Interviewer: The starting design is a nanobody against 7,8-dihydroneopterin aldolase from Actinomycetota.

Target: MTDRIELKGIQAIGTIGVLPEEQERAQPFEVDITVESDLSKSGQTDSLNDTVNYAEVTEAIVTVVSNENHFLLERVAERIAEETLKIDRVEAVNITVKKMRPPVPHHLEYSAVTIRRER

Starting design: EVQLVESGGGLVQPGGSLTLSCAASGFISLNKLTAWYRQAPGKKRELVAGISSGGYKIYMDSVKGRFTISRDNAKNSVYLQMNSLRAEDTAVYYCATKVNPDGSTSPSDTRLLWGQGTLVTVSS

Predicted starting complex, target first:
Amino acid sequence: MTDRIELKGIQAIGTIGVLPEEQERAQPFEVDITVESDLSKSGQTDSLNDTVNYAEVTEAIVTVVSNENHFLLERVAERIAEETLKIDRVEAVNITVKKMRPPVPHHLEYSAVTIRRER
Amino acid sequence: EVQLVESGGGLVQPGGSLTLSCAASGFISLNKLTAWYRQAPGKKRELVAGISSGGYKIYMDSVKGRFTISRDNAKNSVYLQMNSLRAEDTAVYYCATKVNPDGSTSPSDTRLLWGQGTLVTVSS
Repeated sequence: MTDRIELKGIQAIGTIGVLPEEQERAQPFEVDITVESDLSKSGQTDSLNDTVNYAEVTEAIVTVVSNENHFLLERVAERIAEETLKIDRVEAVNITVKKMRPPVPHHLEYSAVTIRRER
Repeated sequence: EVQLVESGGGLVQPGGSLTLSCAASGFISLNKLTAWYRQAPGKKRELVAGISSGGYKIYMDSVKGRFTISRDNAKNSVYLQMNSLRAEDTAVYYCATKVNPDGSTSPSDTRLLWGQGTLVTVSS
């Protein structure tokens, strides 16, 4: 069984979507990520150098959502995976990207995509 | 001062082909997210095809396999090759590109710059 670190509810503003208004107006997104990493060493050593840096993971996610230009949530999720997998000790990631104000004419709390990627 | 100029629209028979071109004047580069949208009478403007700065392309389902978006950075131009045209492809086609006003990096300052549109009519 692979150990994991969970970061849930990372909020960021972005302009992701296929509609013109989505590209022109920043809107709220939320990202959940589960990072698979061997935590046995940091559990024994109590050392930050032996674990995954949560701040780097969070910053990578916010940077992709807020500073990159994309049409699809799937593409955003893929870019998040690419950047977070570069972080030391990250072996795999499970990522959910949520569009908190989906542009549909019905009551819907969010639309989302979930992917898993590994080294 | 900066404009996008579409060209290549016209009247074509079903099954025919057209190539739409989008060129930017001034200092706007089409090397960022750029897309073709279309609007038929009485309908909302819809995405047809898009290309990102990394070259990733998307297409609406009804045009996949028939339309191809491409970018020529040397000519600062984006193209839409439309093959196997159908009556339902009749619309005004607009080019749009992402721009950041004067040095801004904020997502709330990012905008779309639109061309004037070019009419494509597929006569059945």

How does it sit?

Designer: The structures are computed, not measured, and so is every verdict on whether an edit strengthens, weakens or maintains binding. Numbering runs sequentially along each chain, with no antibody scheme.

The binder's L33, A35, L47 and I58 gather around the target's F71, a loop residue. In CDR3, K98 hydrogen-bonds to target T15 and Q23, while Y56 in CDR2 lies against target R75. Binder Y37, L112 and W114 cover target P20, with Y37 also bonding to the backbone of target V18, and W114 to target E24.

Interviewer: What does L33->N/K98->Q do?

Designer: L33, in CDR1, rests on target N69, H70 and F71, and K98 bonds to target T15 and Q23. The design ranks about level with the start, which stays the best design so far. N33 keeps those neighbours and bonds to target Q23 and the H70 backbone. Q98 retains the lysine's bonds and adds one to target N69. Losses may offset these gains: binder L47 leaves target F71, and binder W114 loses its bond to target E24.

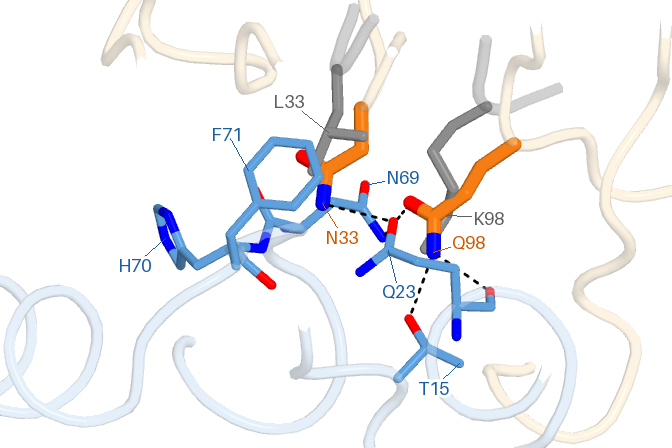
L33->N/K98->Q, with old side chains in gray, new ones in orange, and target T15, Q23, N69, H70 and F71 in blue. In every panel, a dashed line is a polar contact in that particular model; a bond that most other predictions lack is treated as absent in the text.

Interviewer: And S106->D?

Designer: S106 is in CDR3 and has no lasting contact with the target. The design scores above the start, so D106 is carried forward. The aspartate finds no steady partner either, but binder S52 now meets target F71, and binder S53 makes a backbone-to-backbone hydrogen bond with target N69. The effect may be indirect, through how the loops settle.

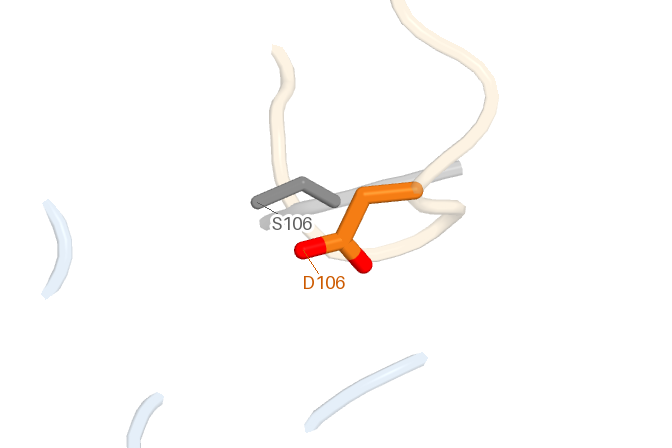
S106->D, with no target residue near enough to draw.

Interviewer: What about S108->Y in the same loop?

Designer: S108 only brushes target S66 and N67. This edit is expected to hurt, and it is dropped. The tyrosine lies against target I13 and S66 and bonds to S66, but the new contacts at binder S52 and S53 disappear, as does the bond from binder W114 to target E24. Fitting the ring may shift the binder at their expense.

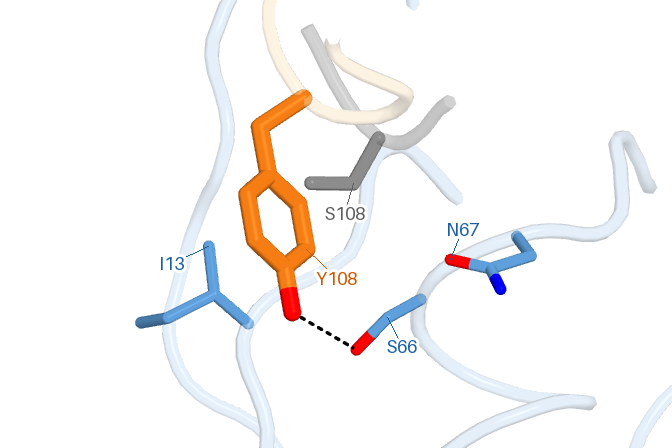
S108->Y beside target I13, S66 and N67.

Interviewer: How does K32->R/S52->D fare?

Designer: K32 in CDR1 grazes target N69, and S52 in CDR2 touches target F71. The pair ranks worse than the best design so far. The binder adopts a different pose, with D52 against target E24, R25 and A26, bonded to the A26 backbone, and R32 without a steady partner. A charge may be unwelcome beside target F71, though neither edit is tested alone.

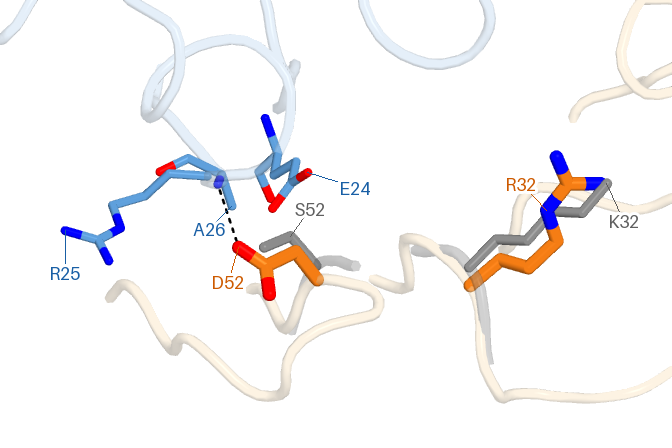
K32->R/S52->D near target E24, R25 and A26, with the old binder laid onto the new pose.

Interviewer: Suppose the edit is K98->Y.

Designer: In the best design so far, K98 bonds to target T15, Q23 and N69, including the Q23 backbone. Tyrosine ranks far worse. No reliable pose emerges, so there are no new contacts to read. A rigid ring probably cannot reach those polar partners as a slender, flexible side chain can.

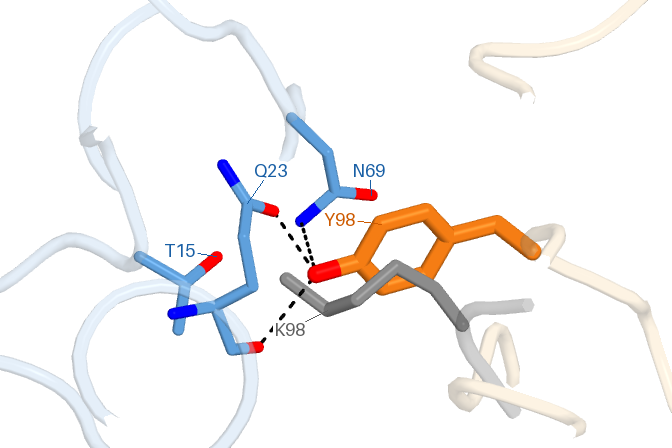
K98->Y with target T15, Q23 and N69.

Interviewer: What happens with K57->I?

Designer: K57 sits in CDR2, between the contacting residues Y56 and I58, but has no steady hold on the target itself. The design is predicted to bind better, and I57 joins D106 in the best design so far. Isoleucine makes no lasting contact either, so the contacts don't explain the gain.

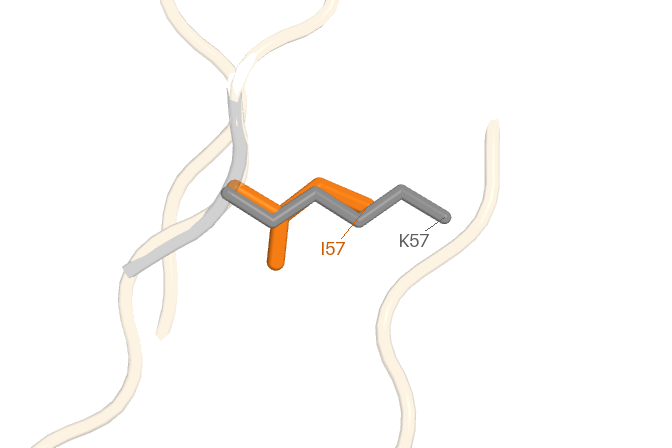
K57->I, with no target residue within drawing range.

Interviewer: And K98->L/D106->V?

Designer: K98 has its bonds to target T15, Q23 and N69, while D106 has no regular partner. This scores far below the best design so far. L98 touches target Q23 and N69, but its side chain cannot hydrogen-bond, and V106 makes no steady contact. The missing bonds are a likely cause, although removing the helpful aspartate may contribute.

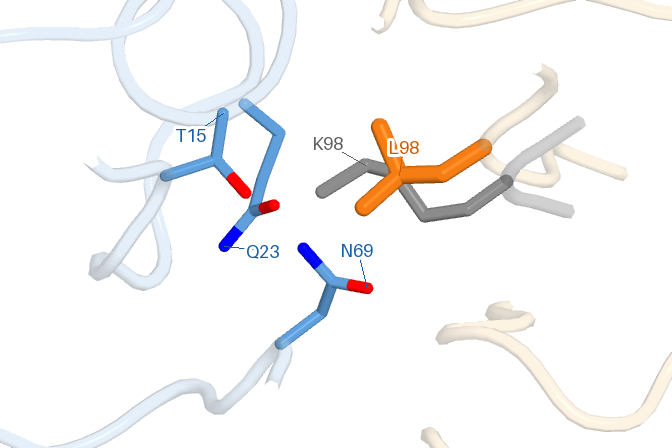
K98->L among target T15, Q23 and N69.

Interviewer: How about S52->F?

Designer: S52 now bonds to target H70 as well as touching F71. Phenylalanine is predicted to bind far worse, and the binder cannot be placed with confidence. The space beside that target loop is probably too tight for a ring, which also lacks serine's hydroxyl.

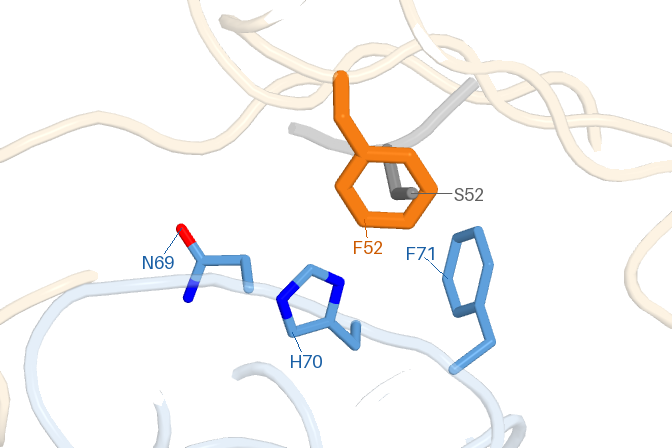
S52->F next to target N69, H70 and F71.

Interviewer: And S52->N at that position?

Designer: It replaces the same serine against target H70 and F71, and the design ranks worse. Asparagine keeps a bond to H70 but loses the contact with F71. That suggests hydrogen bonding is not enough here, and that serine's small size matters too.

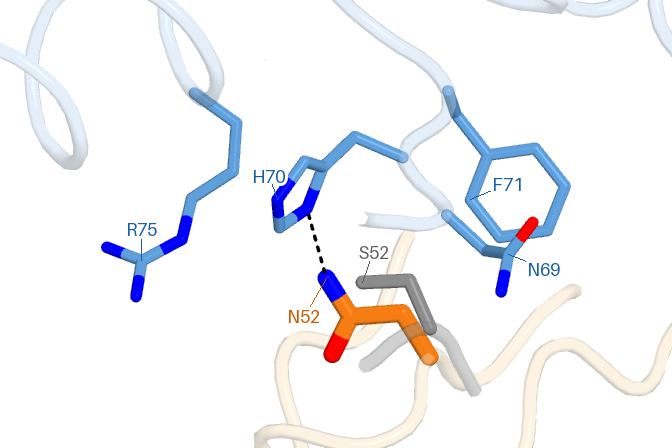
S52->N with target N69, H70, F71 and R75.

Interviewer: What if it comes as S52->N/I58->V?

Designer: Besides that serine, this changes I58 in CDR2, which leans on target F71 and L72. The pair scores below the best design so far. N52 again bonds to target H70 without touching F71, and V58 keeps the isoleucine's partners, but binder S53 loses its hold on target N69. CDR2 may sit less snugly. Since N52 ranks worse alone, the valine's share is unclear.

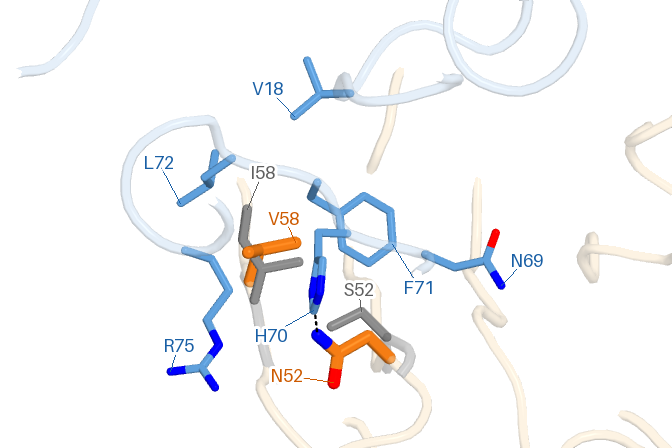
S52->N/I58->V with target V18, N69, H70, F71, L72 and R75.

Interviewer: What does S53->D change?

Designer: S53, in CDR2, lies against target N69 and bonds to its backbone. The ranking is essentially unchanged, so serine stays. Aspartate preserves those contacts and adds a bond to the N69 side chain, and binder K98 also settles against that residue. The extra bond may only repay the cost of taking water away from a charged group.

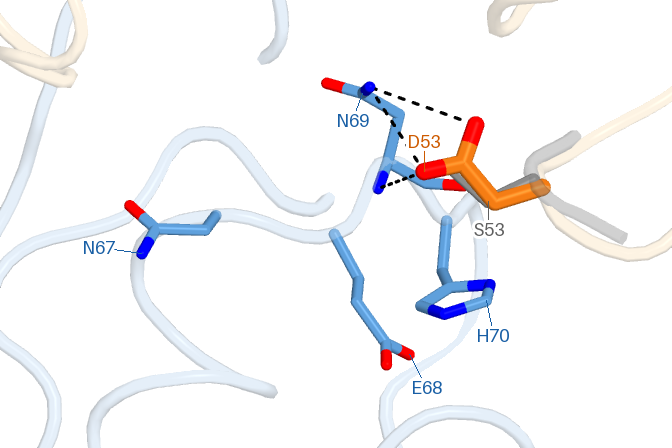
S53->D alongside target N67, E68, N69 and H70.

Interviewer: And N31->S?

Designer: N31 is a CDR1 residue with no persistent target contact. The design scores about the same as the best design so far and is not kept. Serine is equally unengaged, which fits a position contributing little to the interface.

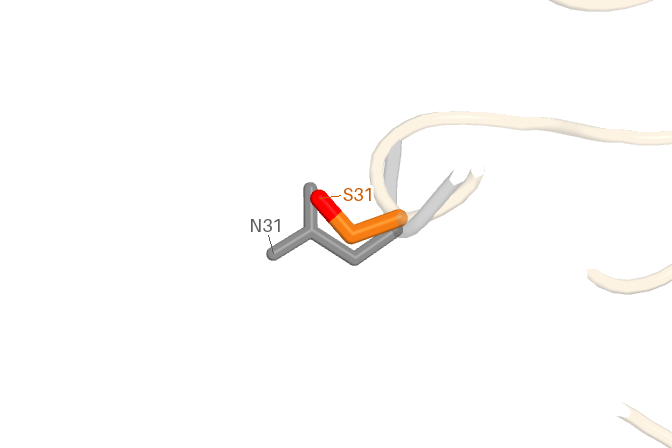
N31->S, with no target residue close enough to show.

Interviewer: Where does L33->H land?

Designer: L33 nestles against target N69, H70 and F71. Histidine scores far below the best design so far. It keeps those neighbours and bonds to target Q23 and the N69 backbone. However, binder S53 loses its bonds to that backbone, and binder S52 comes off target F71. The ring may be displacing CDR2 from the target loop.

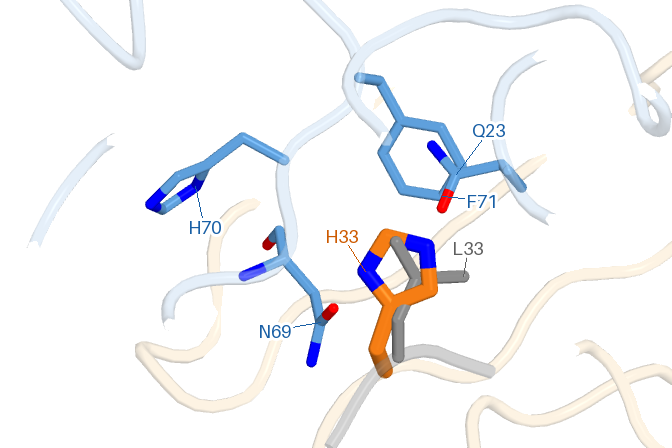
L33->H among target Q23, N69, H70 and F71.

Interviewer: What about Y56->E?

Designer: Y56 lies against R75, on a target helix. The edit is expected to hurt a great deal. Glutamate still touches R75, but no salt bridge appears despite the opposite charges. A broad aromatic face probably suits arginine's flat, charged end better.

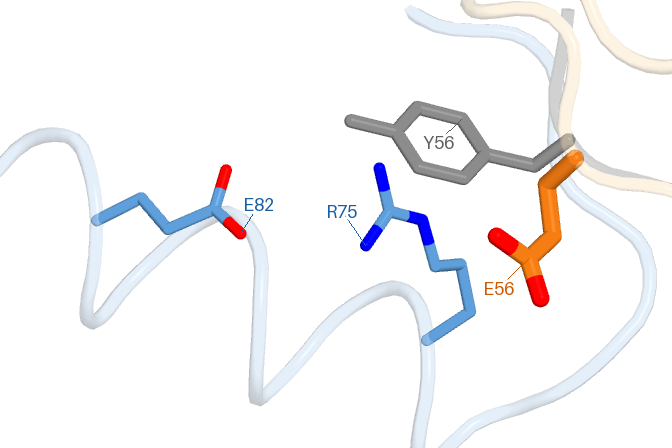
Y56->E with target R75 and E82.

Interviewer: And Y56->L/I58->T?

Designer: Y56 covers target R75, and I58 meets target F71 and L72. The design is predicted to bind worse. L56 still reaches R75, whereas T58 only skims F71 and no longer touches L72. Thinner hydrophobic contact and the missing aromatic ring could both matter, and this pair cannot separate them.

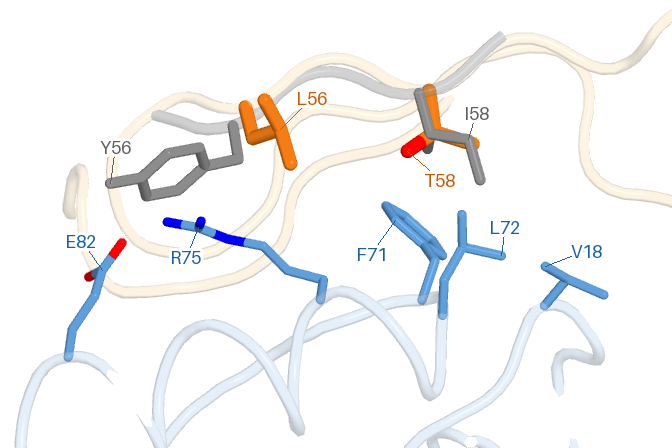
Y56->L/I58->T with target V18, F71, L72, R75 and E82.

Interviewer: How does L33->N/S53->T come out?

Designer: L33 contacts target N69, H70 and F71, and S53 holds the N69 backbone. The design ranks far worse, with no trustworthy pose to inspect. N33 is tolerated alongside Q98 in the starting design, so the trouble could be threonine's branch crowding the backbone pairing, N33 in this different setting, or both.

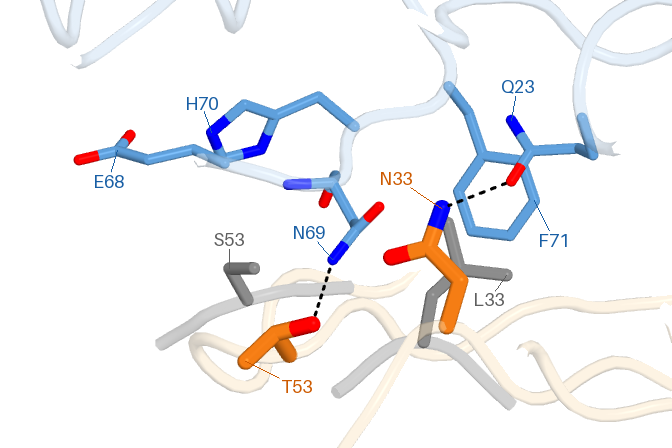
L33->N/S53->T near target Q23, E68, N69, H70 and F71.

Interviewer: What does S29->D/S108->L do?

Designer: In the best design so far, neither S29 in CDR1 nor S108 in CDR3 touches the target steadily. The pair ranks better, and both edits are kept. D29 has no lasting contact, while L108 rests on target I13, G14 and S66. Binder K98 gains a bond to the target's T15 backbone, and binder T110 one to the Q23 backbone, although binder W114 loses its bond to target E24. Leucine may fill this patch without disturbing CDR2 as tyrosine appears to, but a contribution from D29 cannot be excluded.

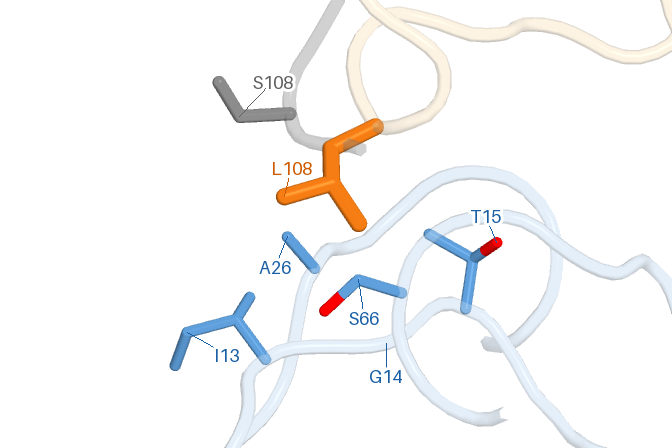
S108->L with target I13, G14, T15, A26 and S66.

Interviewer: Which design is best overall?

Designer: The one carrying S29->D/K57->I/S106->D/S108->L. It ranks far better than the start, and its interface is predicted with confidence.

Its sequence: EVQLVESGGGLVQPGGSLTLSCAASGFIDLNKLTAWYRQAPGKKRELVAGISSGGYIIYMDSVKGRFTISRDNAKNSVYLQMNSLRAEDTAVYYCATKVNPDGSTDPLDTRLLWGQGTLVTVSS

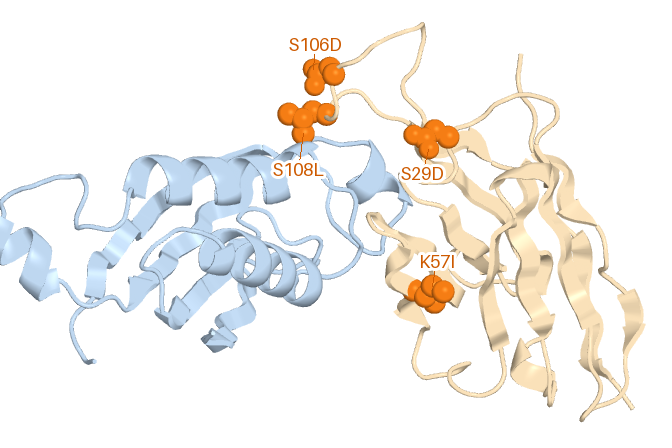
The whole final complex, with the target in pale blue, the binder in pale orange and side chains that differ from the start as orange spheres.

Interviewer: So what does this target want from a binder?

Designer: The predictions favor a hydrophobic surround for target F71, made of binder L33, A35, L47 and I58, with CDR2 fitted closely alongside. That means a small serine at binder position 52, bonding to target H70, and serine or aspartate at 53, pairing with the target's N69 backbone. They favor tyrosine at binder 56 against target R75, and a long, flexible hydrogen-bond donor at 98 for target T15, Q23 and N69. Lysine serves there, and glutamine is tolerated in the company of N33.

Binder Y37, L112 and W114 cover target P20, though no edit tests them. Leucine at binder 108, paired with D29, is favored and extends the interface to target I13, G14 and S66. Binder I57 and D106 are expected to help without steady contacts of their own.

The predictions argue against larger side chains at binder 52, leucine or tyrosine at 98, and glutamate at 56. They also disfavor histidine at 33 and tyrosine at 108, whose new hydrogen bonds come with the loss of CDR2 contacts on target N69 and F71.